The target is a tyrosine-type recombinase/integrase from Pseudomonas, possibly a single domain of it.

Target sequence: MPERDVLLLWLTHTTGLRVTELAQLEISNVLHPSGSVRSEVHLSSAITKGARARNVYLTHARCIDALKRWLDVRLQRGWGGGWI

Starting nanobody, numbered sequentially along the chain: QVQLVESGGGLVQAGGSLRLSCGASGTDDILHIMGWYRQASGKQRELVASITNFGGPEYADSVKGRFTISRDNAKNTVYLQMNSLKPEDTAVYYCKAGRVYSDTLEHYWGQGTQVTVSS

This is the structural model for those sequences.
Amino acid sequence: MPERDVLLLWLTHTTGLRVTELAQLEISNVLHPSGSVRSEVHLSSAITKGARARNVYLTHARCIDALKRWLDVRLQRGWGGGWI
Amino acid sequence: QVQLVESGGGLVQAGGSLRLSCGASGTDDILHIMGWYRQASGKQRELVASITNFGGPEYADSVKGRFTISRDNAKNTVYLQMNSLKPEDTAVYYCKAGRVYSDTLEHYWGQGTQVTVSS
Repeated sequence: MPERDVLLLWLTHTTGLRVTELAQLEISNVLHPSGSVRSEVHLSSAITKGARARNVYLTHARCIDALKRWLDVRLQRGWGGGWI
Repeated sequence: QVQLVESGGGLVQAGGSLRLSCGASGTDDILHIMGWYRQASGKQRELVASITNFGGPEYADSVKGRFTISRDNAKNTVYLQMNSLKPEDTAVYYCKAGRVYSDTLEHYWGQGTQVTVSS
């Protein structure tokens, strides 16, 4: 999925998310009920595999755009909740 | 508790136009994806068009260039502008929406509105 590959590239370069943490993200971790992308993404200790919970910040415009493009694909194809 | 109500269906001659609307009630939250499906008599329900709250539309190949989906996020309302209508567009058109709620994507359907295109 080229949209997902572009997102993963931007996330690893701009936020410091580990690959294993990326695999655990759910739609609600990145999307407000208001419909906007969350600027602060909370990583619970379950996501960090027992490490300290922490926040990462989505502030780079191209990362946000890549996330929106992937969320579009995910929502259009899945119509269900769950993992990114 | 989320309810979707379609409007704008009817009878139209081939080559004509219709505009469908679907309004949502029972929630203050955005509907993260909204779209239109249709079911002709004796056929399976098929996707016509869908659009996310970020404005990423998708269309069935059979309607590309003729139909335009749009939405008003403030009103949780989705529209389908149907131009150059053909008899094969005759179907019941259903609104469908999805909302992220408690880490799941919940889906809702409207009751449908009949579109009939006469030749």

All structures and outcomes here are model predictions, so experiments might tell a different story.

## Design 1: positions 53 and 105

Per the model, valine in place of the binder's Asn53 (CDR2), with lysine in place of Leu105 (CDR3), probably enhances recognition of the target. Asn53 hydrogen-bonds to the backbone of target Gly35, which valine only grazes. Leu105 rests against target Trp79, whereas lysine finds no lasting partner. The binder repositions, and these local losses don't explain the gain. Both mutations carry forward into the template, the design that later ones are built on and compared with.

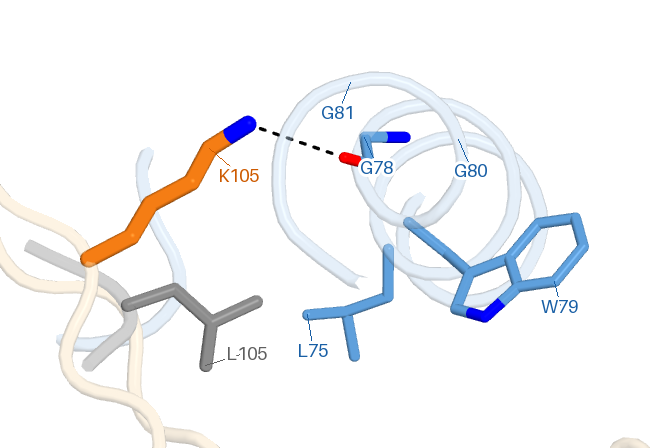
Lysine (orange) in place of Leu105 (gray), with target residues in blue, including Leu75, Gly78 and Trp79. Dashes in these pictures mark polar contacts in a single prediction; the text counts only contacts that most of the models share.

## Design 2: position 56

What serine in place of Gly56 does, basically, is boost predicted binding. This CDR2 residue keeps its backbone hydrogen bond to target Gln76, and the new side chain reaches target Asp72. A small hydroxyl-bearing residue plausibly suits that exposed carboxylate. Ser56 joins the template.

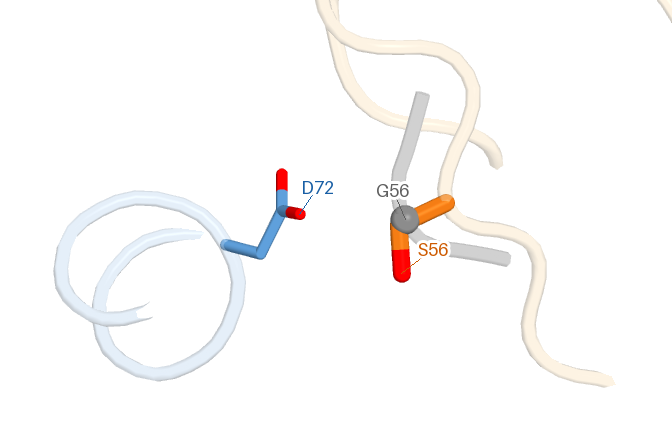
Serine in place of Gly56, with target Asp72.

## Design 3: position 33

With serine in place of Ile33, in CDR1, the predicted verdict is an impaired binder. Isoleucine lies against Leu75, Gln76 and Trp79 on a target helix. Serine instead hydrogen-bonds to target Trp83, the binder moves, and its framework Tyr37 lets go of Trp79. The new polar contact apparently cannot replace the hydrophobic fit, and Ile33 stays.

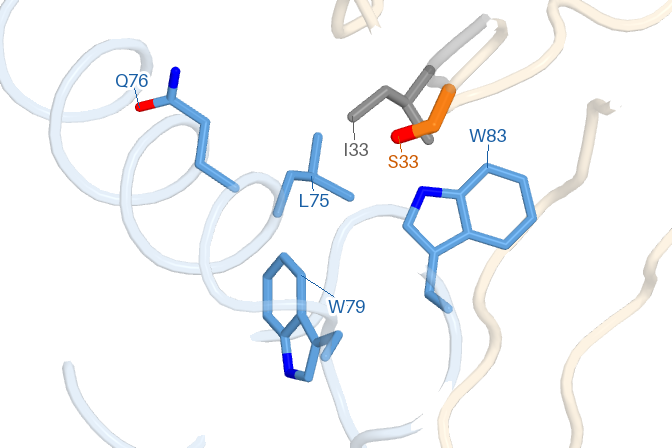
Serine in place of Ile33, with target Leu75, Gln76, Trp79 and Trp83.

## Design 4: positions 97 and 98

The modelled effect of tyrosine in place of Ala97 and asparagine in place of Gly98 is severely detrimental. Ala97 only skims target Trp79, and Gly98 and both replacements lack stable contacts. Yet the binder reorients, pulling its His32 off target Ile27 and Leu75. Extra bulk at the base of CDR3 may distort the loop, though neither mutation can be singled out. The template is unchanged.

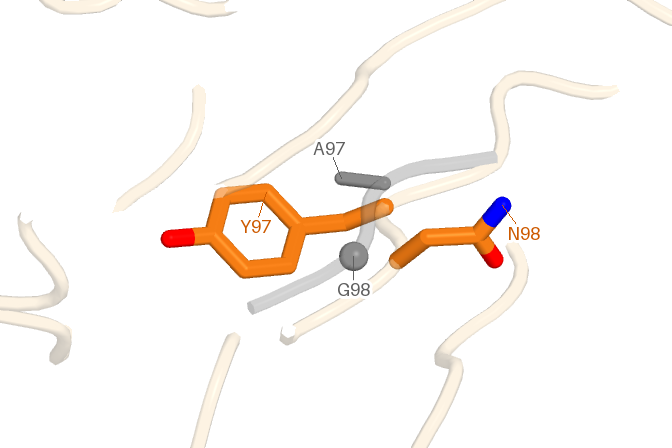
Tyrosine in place of Ala97 and asparagine in place of Gly98, with the old binder overlaid on the new pose and no target residue near enough to draw.

## Design 5: position 33

Glycine in place of Ile33 gives a worse binder, by prediction. The contacts with target Leu75, Gln76 and Trp79 give way to a faint brush with Trp83 and Ile84. Again the binder moves and its Tyr37 leaves Trp79. As with serine, there is probably too little side chain to fill the space, so isoleucine remains.

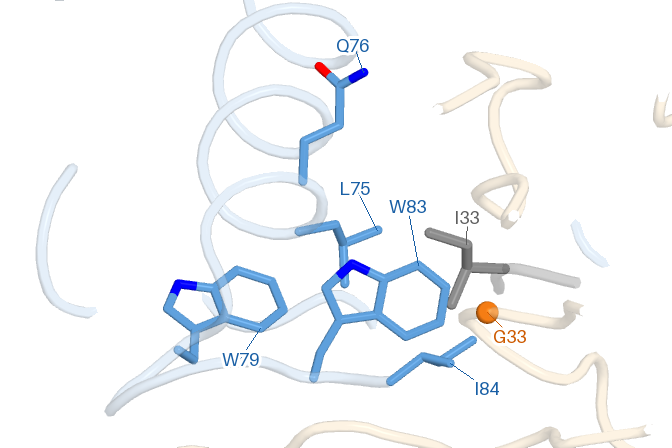
Glycine in place of Ile33, with target Leu75, Gln76, Trp79, Trp83 and Ile84.

## Design 6: positions 33 and 34

According to the model, leucine in place of Ile33 plus threonine in place of Met34 probably impairs recognition. Leucine leaves the target helix for Trp83 and Ile84, while threonine lacks methionine's marginal contact with target Trp79. The binder also settles differently. Position 34 usually points into a nanobody's core, so threonine may loosen CDR1's footing, but this pair alone cannot show that. Neither mutation is kept.

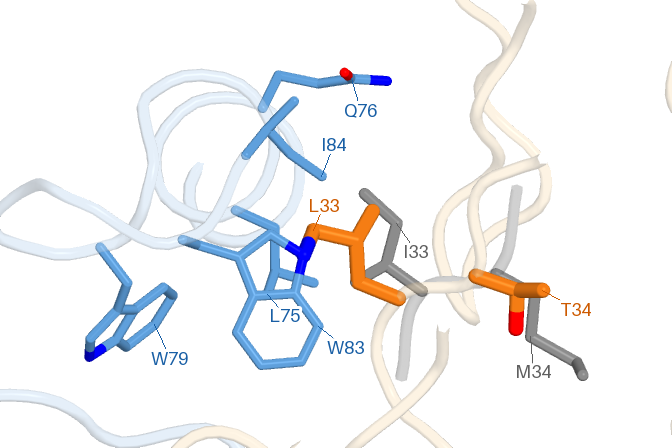
Leucine in place of Ile33 and threonine in place of Met34, with target Leu75, Gln76, Trp79, Trp83 and Ile84.

## Design 7: positions 29 and 54

What glutamate in place of Asp29 and tyrosine in place of Phe54 do is sharply reduce predicted binding. In CDR1, glutamate meets target Pro33 just as aspartate does. In CDR2, tyrosine keeps phenylalanine's contacts with target Leu31, Lys68, Leu71 and Asp72, adding Val37 and a hydrogen bond to the backbone of target Gly35. The binder's His32 loses target Ile27, but that hardly accounts for so large a drop. The template stands.

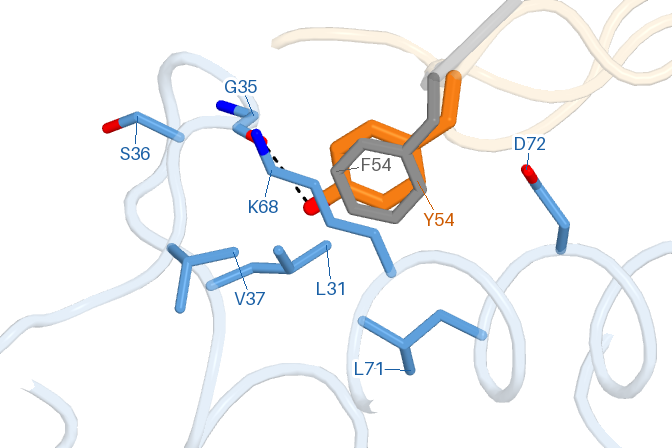
Tyrosine in place of Phe54, with target Leu31, Gly35, Val37, Lys68, Leu71 and Asp72.

## Design 8: position 33

For phenylalanine in place of Ile33, the model's verdict is an impaired binder. The ring gives up target Leu75, Gln76 and Trp79 for Trp83, and the displaced binder loses Tyr37's hold on Trp79. Hydrophobicity alone seems insufficient, and a rigid ring is probably the wrong shape. Ile33 is retained.

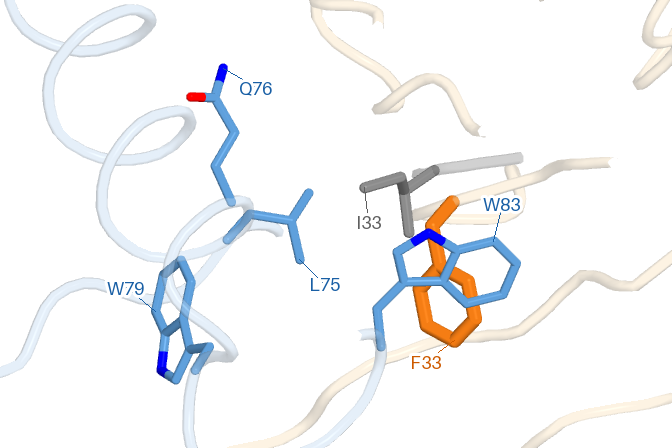
Phenylalanine in place of Ile33, with target Leu75, Gln76, Trp79 and Trp83.

## Design 9: positions 29 and 32

The computed effect of glycine in place of both Asp29 and His32 is detrimental. Position 29 nearly loses target Pro33, and position 32, which covers target Ile27 and Leu75 as histidine, now only skims Leu75. The binder's Ile33 slips off Leu75 too. Exposed hydrophobic surface and a floppier CDR1 could both contribute. The pair is dropped.

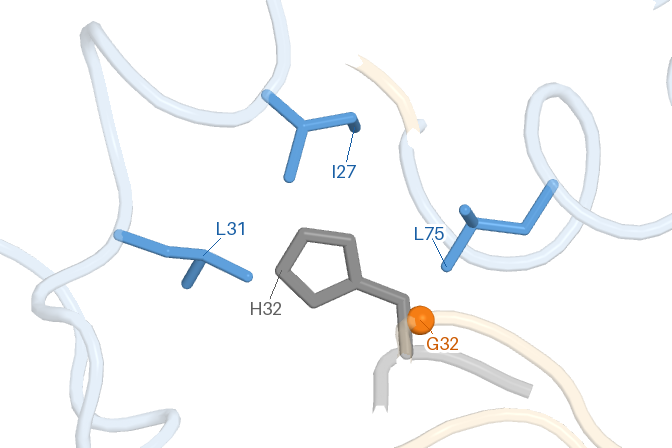
Glycine in place of His32, with target Ile27, Leu31 and Leu75.

## Design 10: position 51

Valine in place of Ile51 brings essentially no change in predicted binding. Either CDR2 residue makes only glancing contact with target Gln76, so trimming a methyl group presumably costs little. The template keeps isoleucine.

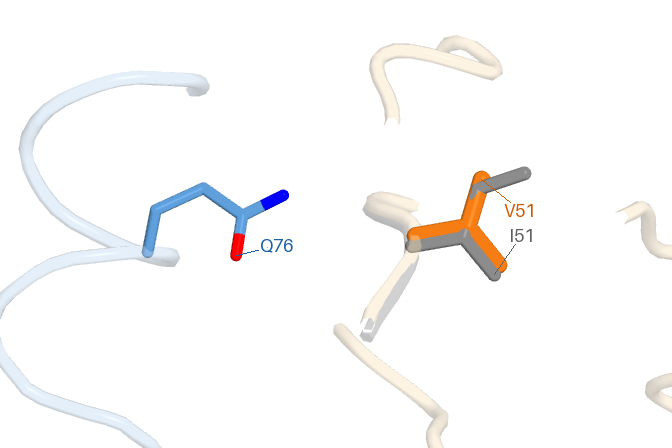
Valine in place of Ile51, with target Gln76.

## Design 11: position 98

Per the model, glutamate in place of Gly98 probably impairs recognition. Neither residue engages the target consistently, but the binder shifts and its Ile33 loses target Gln76 and Trp79. Taken with design 4, this suggests that CDR3 needs glycine's small size or backbone freedom here. Gly98 stays.

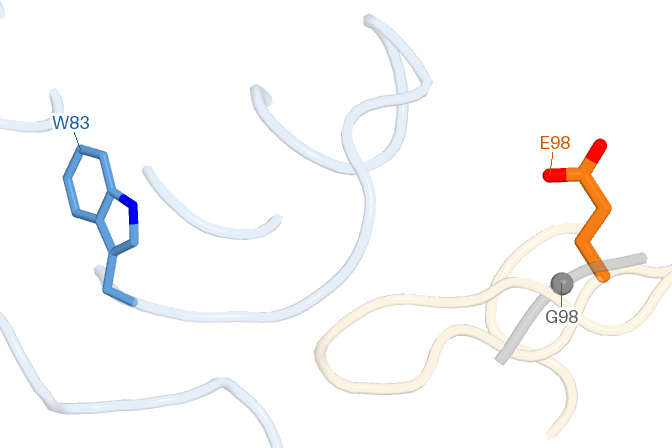
Glutamate in place of Gly98, with target Trp83.

## Design 12: position 102

What alanine in place of Ser102 does is leave predicted binding about as it was. Both CDR3 residues sit at the fringe of target Glu26 and Ser28, so the hydroxyl seems dispensable in this template. The hydrogen bond from binder Tyr37 to target Trp79 also disappears without evident cost. Serine is retained.

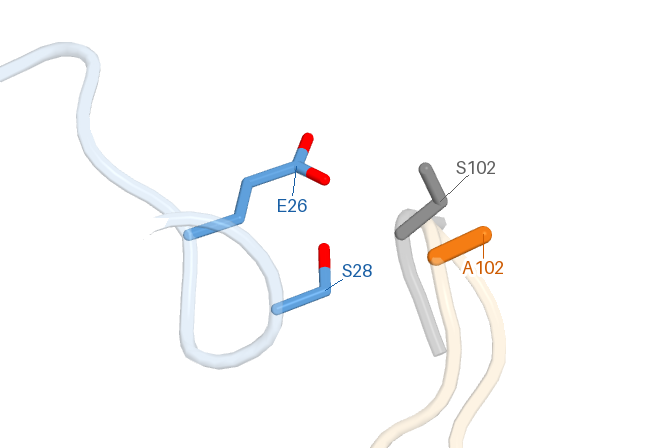
Alanine in place of Ser102, with target Glu26 and Ser28.

## Design 13: position 33

With leucine in place of Ile33, this time alone, the predicted verdict is a roughly equivalent binder. Leucine trades target Leu75, Gln76 and Trp79 for Trp83, and binder Tyr37 and Ser50 lose Trp79. Those losses therefore need not be harmful. An aliphatic side chain of the same size may suffice because the binder stays in position. This also points to Thr34, alone or with leucine, as the trouble in design 6. The template keeps Ile33.

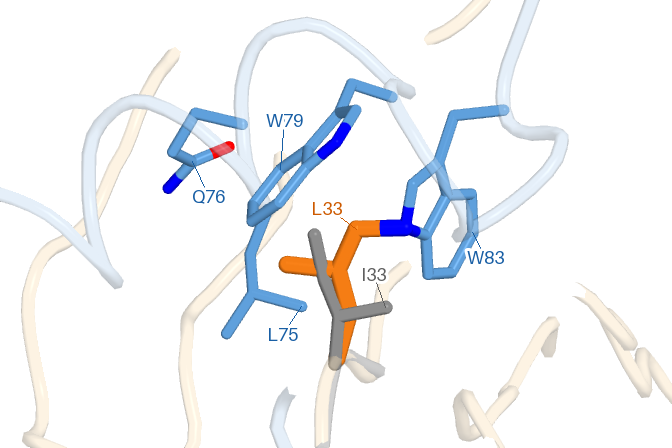
Leucine in place of Ile33, with target Leu75, Gln76, Trp79 and Trp83.

## Design 14: positions 54 and 103

The modelled effect of glycine in place of Phe54 and threonine in place of Asp103 is strongly detrimental. Glycine vacates the patch formed by target Leu31, Lys68 and Leu71, keeping just a trace of contact with Asp72. In CDR3, threonine merely loses aspartate's slight contact with target Glu26. The missing ring is the likelier cause, although it is not tested alone. Both mutations are discarded.

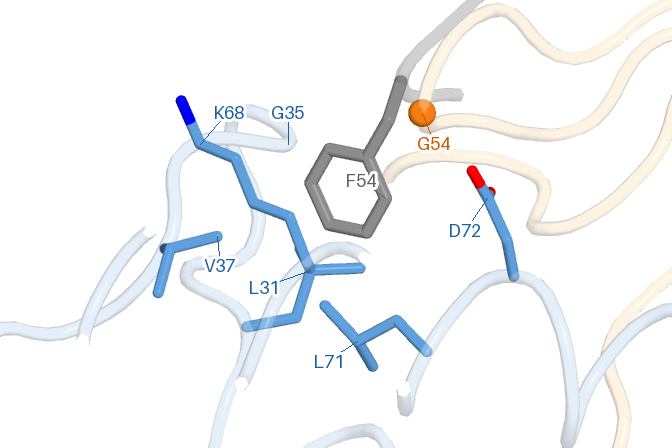
Glycine in place of Phe54, with target Leu31, Lys68, Leu71 and Asp72.

## Design 15: positions 33 and 102

Valine in place of Ile33 with tryptophan in place of Ser102 makes a worse binder in the model. Valine keeps target Leu75 but exchanges Gln76 and Trp79 for Trp83. Tryptophan reaches target Ala23 and Gln24, and its backbone hydrogen-bonds to Glu26. Valine may be too short, or the indole may be awkward despite its new contacts. The template is unchanged.

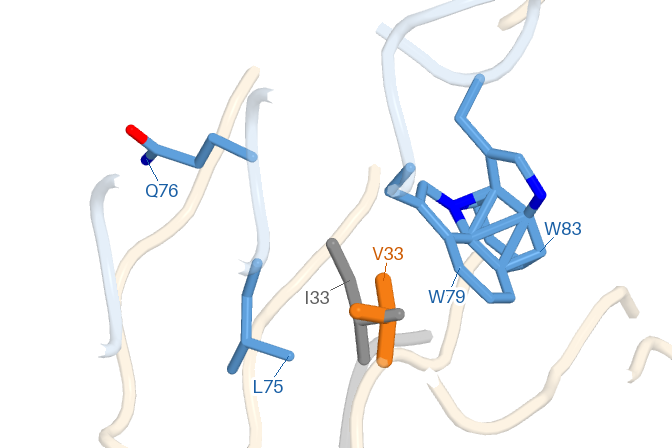
Valine in place of Ile33, with target Leu75, Gln76, Trp79 and Trp83.

## Design 16: positions 35 and 54

According to the model, proline in place of the binder's Gly35 and isoleucine in place of Phe54 probably impair recognition. Proline loses glycine's light contact with target Trp79 and could strain the strand at the end of CDR1. Isoleucine still meets target Lys68, Leu71 and Asp72 but falls short of Leu31. Either could be responsible, and neither is carried forward.

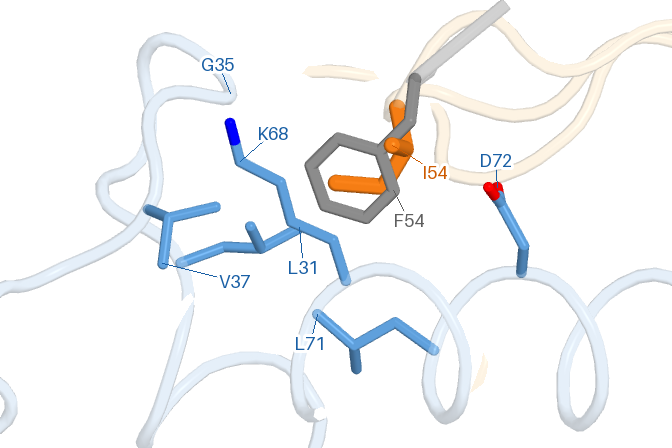
Isoleucine in place of Phe54, with target Leu31, Lys68, Leu71 and Asp72.

## Design 17: position 105

What methionine in place of Lys105 does is boost predicted binding. In the current template, lysine leans on target Trp83. Methionine instead settles against target Leu75, Gly78 and Trp79, a nonpolar surface that plausibly suits a flexible, uncharged chain. Binder His107 also reaches Trp79, and Ser56 swaps its backbone hydrogen bond with target Gln76 for one to Asp72. Met105 enters the template.

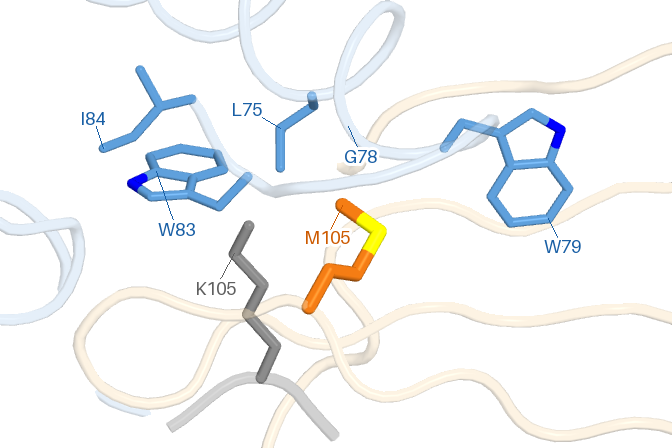
Methionine in place of Lys105, with target Leu75, Gly78, Trp79 and Trp83.

## Design 18: position 33

For phenylalanine in place of Ile33, now alongside Met105, the computed verdict is an impaired binder. Isoleucine here contacts target Gln76 and Trp79, but the ring keeps only Gln76, and binder Tyr37 and Ser50 lose Trp79 as well. Poor shape again seems the likely reason, and Ile33 stays.

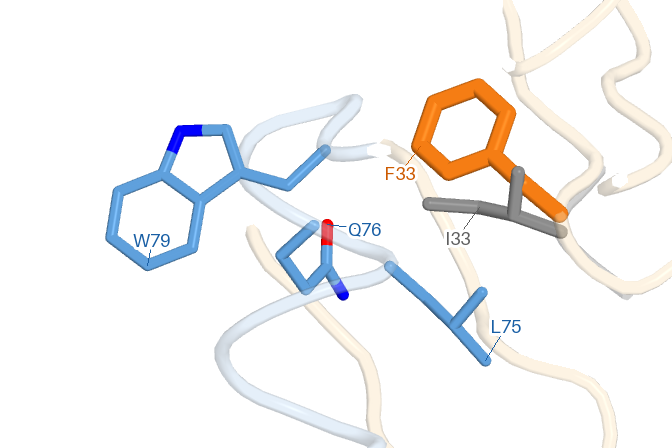
Phenylalanine in place of Ile33, with target Leu75, Gln76 and Trp79.

## Design 19: positions 50 and 52

The predicted effect of lysine in place of Ser50 and isoleucine in place of Thr52, both in CDR2, is detrimental. Lysine keeps serine's contact with target Trp79 and adds a hydrogen bond to Gln76. Isoleucine stays against target Asp72 and Leu75 but loses Gln76 and cannot make threonine's hydrogen bond to Asp72. Binder Phe54 and Ser56 also draw back from Asp72. The missing hydroxyl is a reasonable suspect, though crowding by lysine is possible. Neither is adopted.

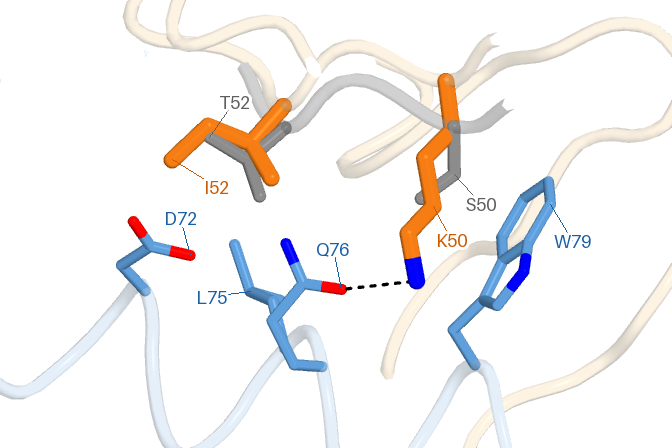
Isoleucine in place of Thr52 and lysine in place of Ser50, with target Asp72, Leu75, Gln76 and Trp79.

## What this target wants

The best design is design 17, carrying Val53, Ser56 and Met105. It is predicted to bind far better than the starting nanobody, with a confidently modelled interface.

Final sequence: QVQLVESGGGLVQAGGSLRLSCGASGTDDILHIMGWYRQASGKQRELVASITVFGSPEYADSVKGRFTISRDNAKNTVYLQMNSLKPEDTAVYYCKAGRVYSDTMEHYWGQGTQVTVSS

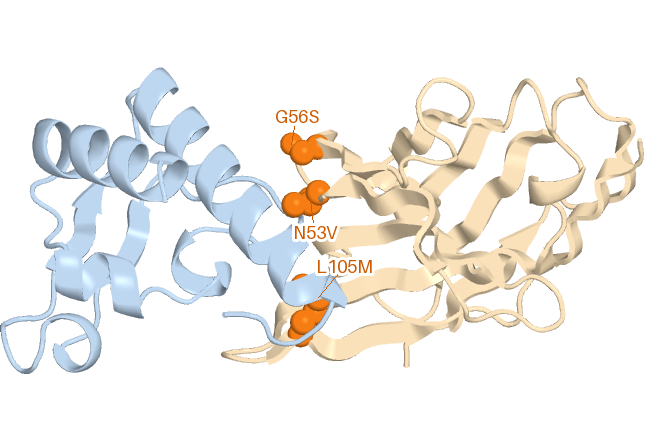
The final complex, with the target in pale blue, the binder in pale orange and side chains that differ from the start as orange spheres.

The predictions favor a binder that covers the target's helical face from Lys68 to Trp79. Around target Trp79, they prefer methionine to lysine at binder position 105 and a mid-sized aliphatic residue at 33, either isoleucine or, in the template where it is tested, leucine. Binder Tyr37, Ser50, Lys96 and His107 complete that enclosure. At target Asp72, they favor small hydroxyl side chains, the binder's Thr52 and Ser56. Binder Phe54 covers target Leu31, Lys68 and Leu71, and His32 covers target Ile27 and Leu75. Every design replacing either residue fares worse, though always with a second mutation present.

Binder positions 51 and 102 tolerate conservative trimming. The predictions disfavor tiny or aromatic residues at 33, and added bulk at Gly98 even though it makes no lasting contact. Extra hydrogen bonds or peripheral contacts are no guarantee of better predicted binding, and the clearest single-mutation gains come from modest side chains that match the helix's local chemistry.